The target is a DUF982 domain-containing protein from Aminobacter.

Its sequence: MEFRPSIWVKEGDFAFFAIASVRDAIDFLDAWPSGKRNSFYYLAANSLQSAVAGAIEPAEARDVFEIFCRETGILVEAKMLD

The starting antibody Fv, with heavy (H:) and light (L:) chains each numbered sequentially: VH: QVQLVQSGAEVKKPGSSVKVSCKASGGIVINLAISWVRQAPGQGLEWMGWIFLIFNTVNYAQKFQGRVIITADESSNTAYMELNSLKSEDTAVYYCAKHELDFDSSRGLLSLTEMDIWGQGTMVTVSS VL: DIVLTQTPLSLPVSLGDQASISCRSSQSLVDSNGNTKLHWYLQKPGQSPKLLIYKASNRESGVPDRFSGSGSGTDFTLKISRVEAEDLGVYFCSQSTHDGPLTFGAGTKLELK

Folding the sequences together gives this model.
Amino acid sequence: MEFRPSIWVKEGDFAFFAIASVRDAIDFLDAWPSGKRNSFYYLAANSLQSAVAGAIEPAEARDVFEIFCRETGILVEAKMLD
Amino acid sequence: QVQLVQSGAEVKKPGSSVKVSCKASGGIVINLAISWVRQAPGQGLEWMGWIFLIFNTVNYAQKFQGRVIITADESSNTAYMELNSLKSEDTAVYYCAKHELDFDSSRGLLSLTEMDIWGQGTMVTVSS
Amino acid sequence: DIVLTQTPLSLPVSLGDQASISCRSSQSLVDSNGNTKLHWYLQKPGQSPKLLIYKASNRESGVPDRFSGSGSGTDFTLKISRVEAEDLGVYFCSQSTHDGPLTFGAGTKLELK
Repeated sequence: MEFRPSIWVKEGDFAFFAIASVRDAIDFLDAWPSGKRNSFYYLAANSLQSAVAGAIEPAEARDVFEIFCRETGILVEAKMLD
Repeated sequence: QVQLVQSGAEVKKPGSSVKVSCKASGGIVINLAISWVRQAPGQGLEWMGWIFLIFNTVNYAQKFQGRVIITADESSNTAYMELNSLKSEDTAVYYCAKHELDFDSSRGLLSLTEMDIWGQGTMVTVSS
Repeated sequence: DIVLTQTPLSLPVSLGDQASISCRSSQSLVDSNGNTKLHWYLQKPGQSPKLLIYKASNRESGVPDRFSGSGSGTDFTLKISRVEAEDLGVYFCSQSTHDGPLTFGAGTKLELK
């Protein structure tokens, strides 16, 4: 269940994570602080579970997860990485 | 081997701006993570911020937020640091330096680490 | 912010002496990958800083083997086994962990007695 391309997110000031799959995105959300889980978090989490169940394509879950990353301010646009 | 060559010394009045350049050679600036670090006369080193164009990302130290602008231009292979609203305490040597990168493929983690190549420094003097 | 405390701030030596410089961090500098993000730089008079030791104990290319770094967690040491004239200057420790700004120790001036 691969993301094409990967979604890159920032980790603090000096590091970046590559989210390359539905599983990677689920694992990332599971580590997300419970006190910061907003409506975008739950939309992304639900879409990723729907992709695991085969109800939607991974690309659709990727799009919803990307919105979560953008709205929380962690999304980065990579020019040459994938 | 990467080299960083900075623009020449500048004398500025309080309230003005300065823009220091940092030209890369032996490497492409878009592939470099570049920090700016300053050193007031007789003082230690102070980190100002960094740029990494692959991620189109710029971070500023909180002290400089709102006064510093860090950019890079791919066509000239040059990074820039602009400091606005200059004060006498901004008198310092300004350095650019590139970071090495660590990549952990098992975790998908890319991180910046040591600054292995430094520019020669640019003296900026702010006096009335 | 991670505070790095260097001791001593001034270290007078004679050529050929052994020198030892300490850097203590307010927090562990081991990142999630197990890397120790503590680095040592030398700034010779009138020059920019140059990397000596990265990730606590690794000598940068071209650095003489009389330089060695050690330590883990929060306590780090730079040693020079036999000081030469070219080693005089100010030594800075620095950290580059994931969180907060990059920070430096105040520096240790290695100078002739």

Every structure and every change in binding here comes from computer prediction, not from measurement at the bench.

Here's what our first trial, H:S111T, does to this binder: it leaves predicted affinity about where it was. H:Ser111, in CDR-H3, rests against the target's Ala15, and threonine does likewise, while H:Phe52 loses its contact with the target's Phe16. The extra methyl group seems to offer little, so the starting design remains the current lead.

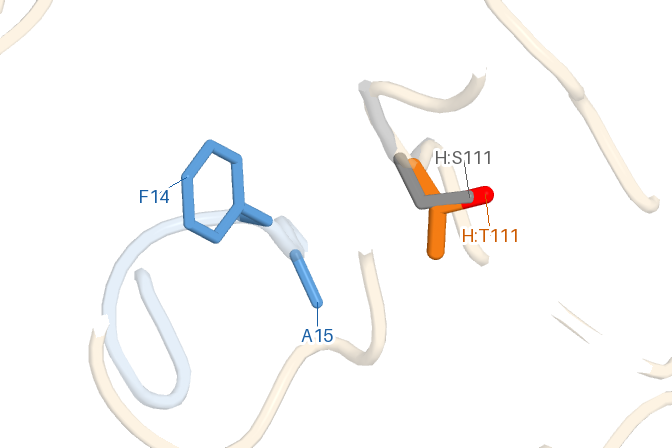
H:S111T beside the target's Phe14 and Ala15, with the old side chain in gray, the new one in orange and target residues in blue. Throughout, dashed lines are the polar contacts of just the one model drawn; the text counts only contacts that most of the models share.

Carrying H:L53F+L:P101K, the modelled complex appears less stable than the current lead. H:Leu53 in CDR-H2 only grazes the target's Lys79, and L:Pro101 in CDR-L3 only grazes its Asp13 and Phe14. The variant cannot be placed reliably on the target. Losing a rigid proline might unsettle the loop, but we can't separate the swaps, and both are dropped.

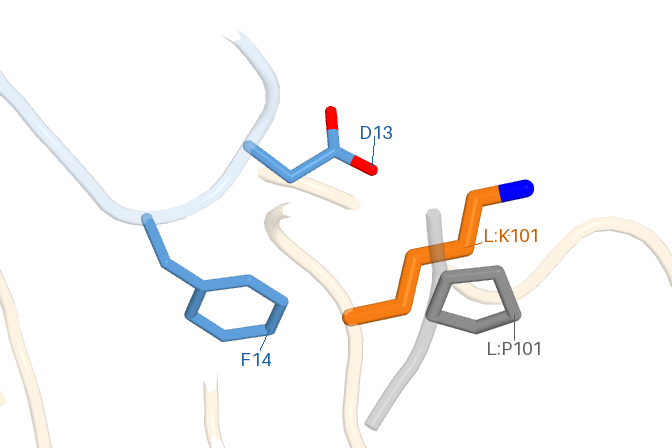
L:P101K, laid onto the earlier design's pose, near the target's Asp13 and Phe14.

Predicted affinity after H:F52Y+H:F103L is sharply reduced. Beforehand, H:Phe52 in CDR-H2 lies against the target's Phe16, and H:Phe103 in CDR-H3 brushes its Trp8. Afterwards, there is no trustworthy binding pose to inspect. Either the added hydroxyl or the lost ring could be responsible, and we keep neither swap.

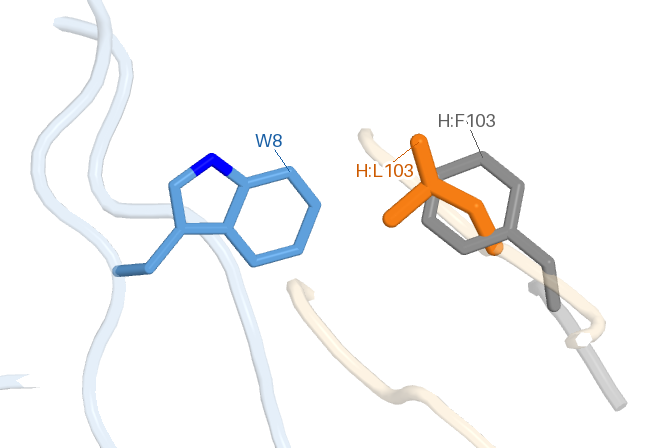
H:F103L near the target's Trp8.

Modelling H:L109F suggests essentially unchanged binding. This CDR-H3 leucine sits against the target's Phe17, and phenylalanine reaches Ala15 as well. Elsewhere, L:Ser32 gains a hydrogen bond to the target's Glu11, while H:Thr57 slips off its Phe16. There seems to be room for a larger nonpolar group, but no net reward, so leucine stays.

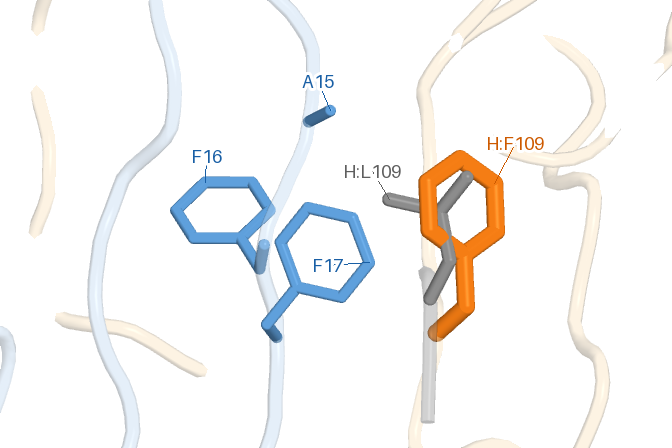
H:L109F with the target's Ala15, Phe16 and Phe17.

Grafting L:S96N onto the current lead improves its predicted grip. The serine, in CDR-L3, has no consistent contact with the target, whereas the longer asparagine reaches the target's Phe14. That ring is already surrounded by H:Trp47, H:Trp50, H:Leu112 and L:Leu102, so asparagine plausibly helps complete its pocket. A salt bridge also appears between H:Glu74 and the target's Lys79. This variant becomes the current lead.

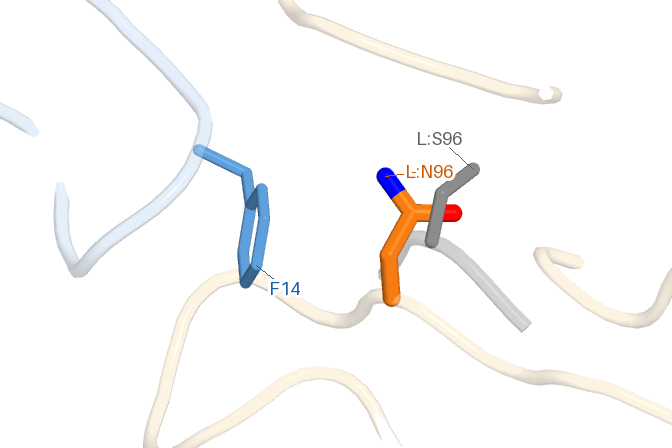
L:S96N beside the target's Phe14.

If H:T57S is introduced, the computed verdict is no real change. H:Thr57, in CDR-H2, leans on the target's Phe16, and serine, a methyl group smaller, hardly reaches it. That contact apparently contributes little, and the current lead stands.

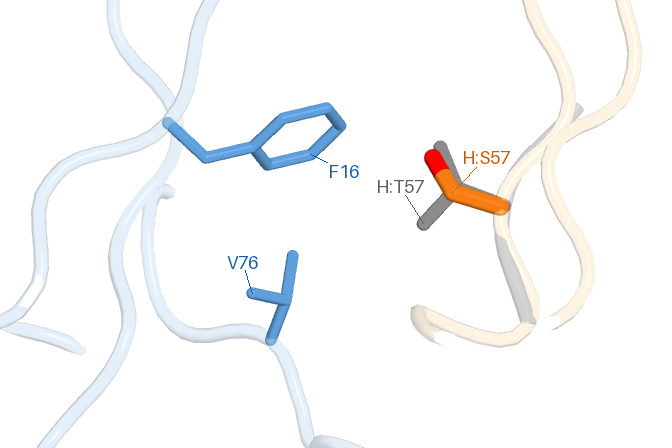
H:T57S near the target's Phe16 and Val76.

The next trial, H:L109Q, lowers predicted affinity. In the current lead, H:Leu109 lies against the target's Glu11 and Phe17. Glutamine hydrogen-bonds to Glu11 and touches Ala15 and Phe17, which sounds attractive. But an amide must give up water to sit on a nonpolar surface, and the new bond may not repay that cost. We keep leucine.

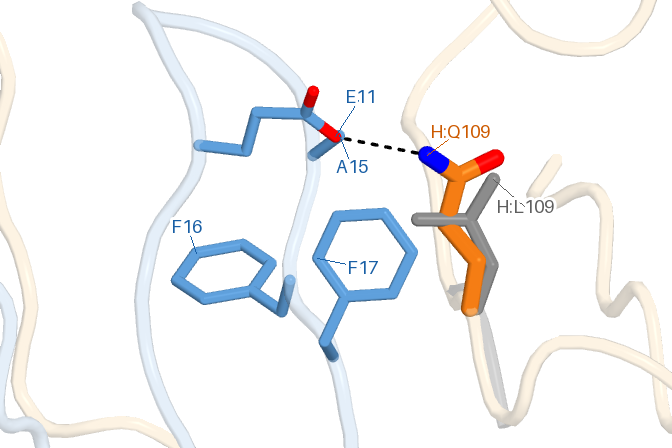
H:L109Q among the target's Glu11, Ala15, Phe16 and Phe17.

With H:F55Y, the modelled complex looks far less stable than the current lead. H:Phe55, in CDR-H2, nestles among the target's Trp8, Phe16, Val76 and Ala78, and tyrosine keeps those same neighbours. H:Asn56 gains a hydrogen bond to the backbone of the target's Glu77, but H:Asn59 stops packing against its Asp13, and the H:Glu74 salt bridge disappears. A likely reading is that this greasy pocket accommodates a hydroxyl poorly, shifting the surrounding contacts. The swap is discarded.

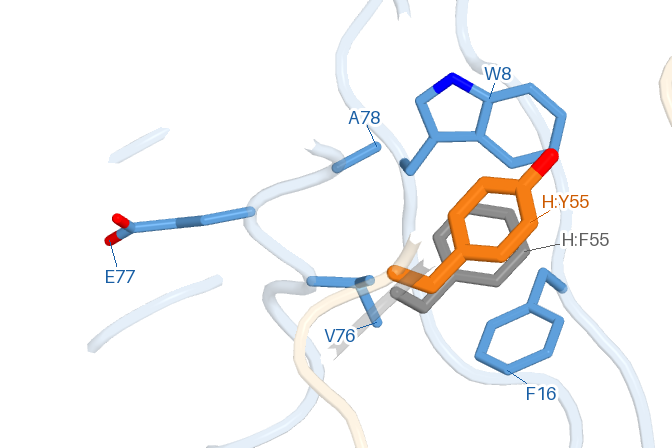
H:F55Y among the target's Trp8, Phe16, Val76, Glu77 and Ala78.

After H:L112W, expected affinity falls steeply. H:Leu112, in CDR-H3, holds the target's Phe14 through both a backbone-to-backbone hydrogen bond and side-chain packing. With tryptophan, no dependable pose emerges. The indole is probably too bulky for the crowded space around Phe14, and leucine stays.

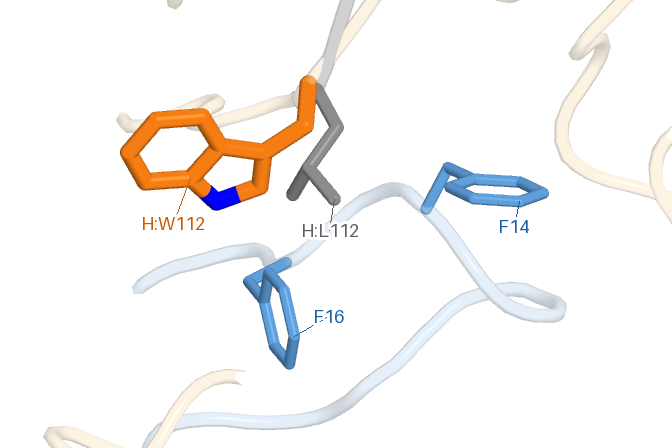
H:L112W near the target's Phe14 and Phe16.

The prediction for H:L109I points to poorer binding. Leucine touches the target's Glu11 and Phe17, while isoleucine retains only Phe17. The two are equally large and similarly greasy, but isoleucine branches right next to the backbone, which may fit this spot less well. The current lead is unchanged.

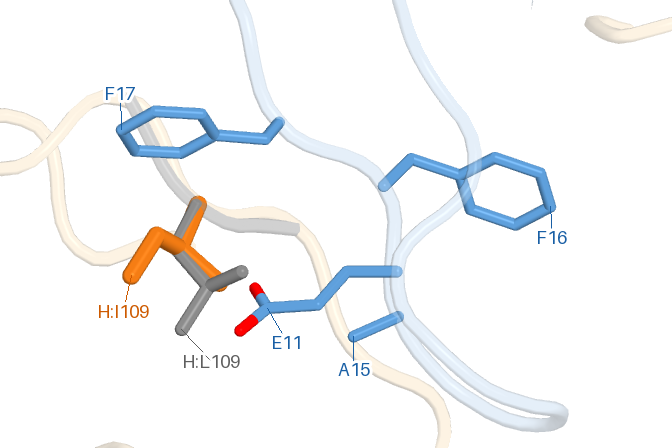
H:L109I with the target's Glu11, Ala15, Phe16 and Phe17.

Putting H:L110V into the current lead loosens its modelled grip. H:Leu110, in CDR-H3, packs against the target's Trp8 and makes a backbone hydrogen bond with Phe16. Valine preserves both, so the contacts alone don't explain the loss. Perhaps the shorter side chain covers the indole less fully. We leave this swap behind.

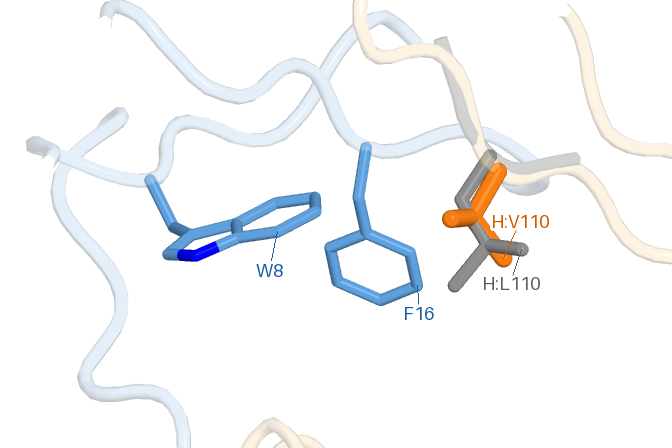
H:L110V beside the target's Trp8 and Phe16.

For L:H98D, the predicted verdict is about the same binding. L:His98, in CDR-L3, touches the target's Ala15 and shares a backbone hydrogen bond with Asp13. Aspartate keeps the bond, loses Ala15 and puts a negative charge near the target's Glu11, while H:Asn59 stops packing on Asp13. The backbone may matter more here than the side chain. Histidine remains.

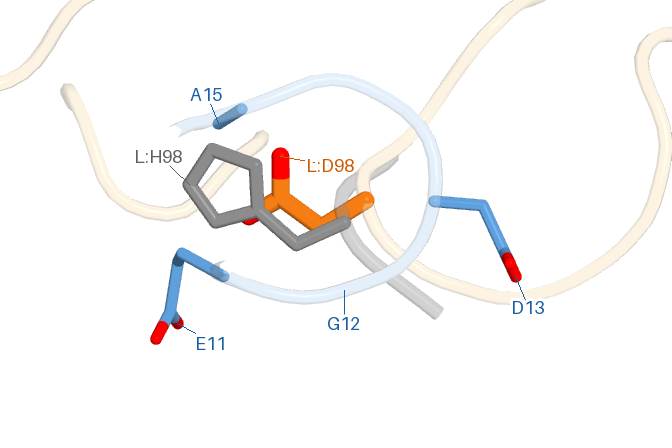
L:H98D near the target's Glu11, Gly12, Asp13 and Ala15.

Here's what H:M115L does: it raises predicted affinity. Neither methionine nor leucine at this CDR-H3 position makes lasting contact with the target, so the interface contacts offer no explanation. Leucine might steady the base of the loop, though that is conjecture. The swap joins L:S96N in the current lead.

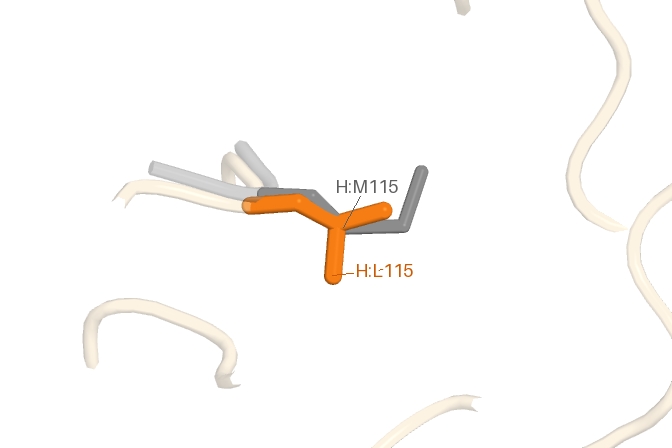
H:M115L, with no target residue close enough to be drawn.

Carrying H:L109I, now on this updated background, the modelled complex appears less stable than the current lead. Both leucine and isoleucine touch the target's Phe17, and H:Asn59 even gains a hydrogen bond to its Asp13. The contacts don't account for the drop, but a second loss supports the idea that shape matters here. Leucine stays again.

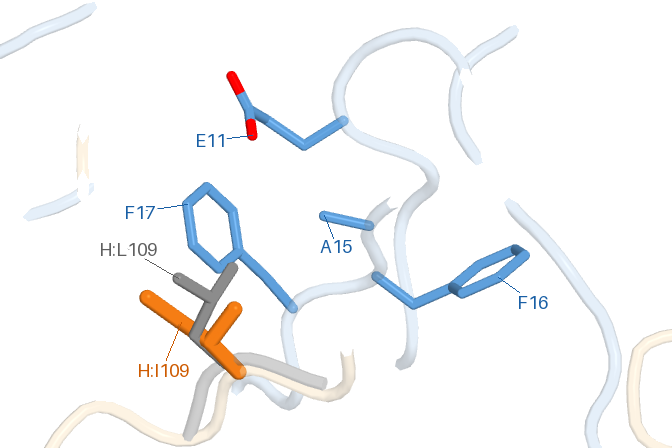
H:L109I on the updated background, with the target's Glu11, Ala15, Phe16 and Phe17.

Computed affinity after H:F55M+H:G108K is improved. Methionine, flexible and nonpolar, takes over phenylalanine's contacts with the target's Trp8, Phe16, Val76 and Ala78. In CDR-H3, H:Gly108 offers only a backbone hydrogen bond with the target's Ala18. Lysine keeps it, lays its side chain along Ala18 and Ala20, and forms a salt bridge with Asp24 on a target helix.

Around them, H:Thr57 gains contact with the target's Phe16 and H:Leu109 with its Glu11 and Ala15, while H:Ile30 leaves its Lys79. It is tempting to credit the lysine, but neither swap is tested alone. Both go into the current lead.

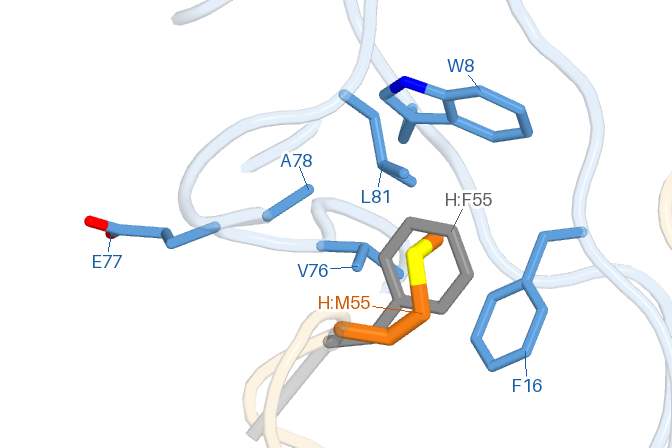
H:F55M among the target's Trp8, Phe16, Val76, Glu77, Ala78 and Leu81.

Modelling H:L53D+H:L109I suggests roughly unchanged binding. Where H:Leu53 skims the target's Lys79, aspartate forms a salt bridge, and H:Asn56 moves against that lysine too. Meanwhile, isoleucine keeps the target's Phe17 but gives up Glu11 and Ala15, and H:Lys108 loses Ala20. Given isoleucine's earlier losses, the aspartate may be offsetting a penalty, but we never see it alone. Neither swap is kept.

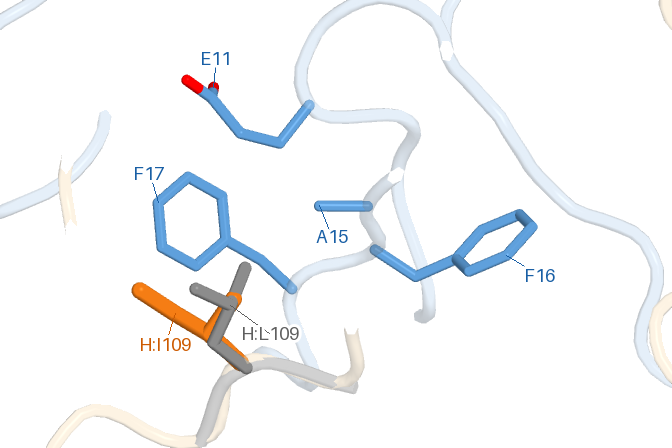
H:L109I from the paired swap, with the target's Glu11, Ala15, Phe16 and Phe17.

The best design overall therefore carries H:F55M+H:G108K+H:M115L+L:S96N. It is predicted to bind far better than the starting design, with moderate confidence in the modelled interface.

Its sequence: VH: QVQLVQSGAEVKKPGSSVKVSCKASGGIVINLAISWVRQAPGQGLEWMGWIFLIMNTVNYAQKFQGRVIITADESSNTAYMELNSLKSEDTAVYYCAKHELDFDSSRKLLSLTELDIWGQGTMVTVSS VL: DIVLTQTPLSLPVSLGDQASISCRSSQSLVDSNGNTKLHWYLQKPGQSPKLLIYKASNRESGVPDRFSGSGSGTDFTLKISRVEAEDLGVYFCSQNTHDGPLTFGAGTKLELK

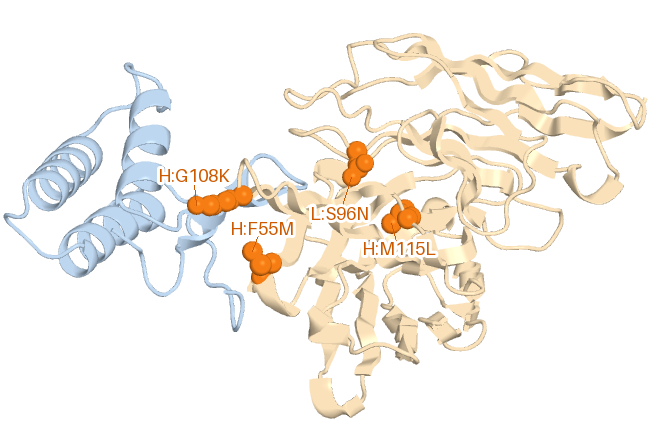
The whole final complex, with the target in pale blue, the binder in pale orange and the side chains that differ from the start as orange spheres.

So what does this target want from a binder? The predictions favor a CDR-H3 that runs along the target from Phe14 to Ala18, held by backbone hydrogen bonds from H:Lys108, H:Leu110 and H:Leu112. They favor leucine at H:110, against the target's Trp8, and at H:112, against its Phe14. That ring suits a close enclosure of H:Trp47, H:Trp50, H:His99, L:Leu102 and the added L:Asn96. Over the target's Phe17, H:109 does best with leucine or phenylalanine.

In CDR-H2, the predictions favor a nonpolar side chain, methionine or phenylalanine, at H:55, in the pocket formed by the target's Trp8, Phe16, Val76 and Ala78. Nearby, H:Phe52 covers Phe16, H:Trp50 and H:Asn59 bond to the backbone of Asp13, and H:Ile54 bonds to that of Lys79. A lysine at H:108 reaching the target's Asp24 looks promising, though its support comes only from a paired swap. Away from the contact surface, leucine is preferred to methionine at H:115.

The predictions argue against a hydroxyl on the ring at H:55, tryptophan's bulk at H:112, the shorter valine at H:110, and glutamine or isoleucine at H:109. They favor a snug nonpolar fit around the target's aromatic rings, and a new hydrogen bond does not reliably make up for disturbing it.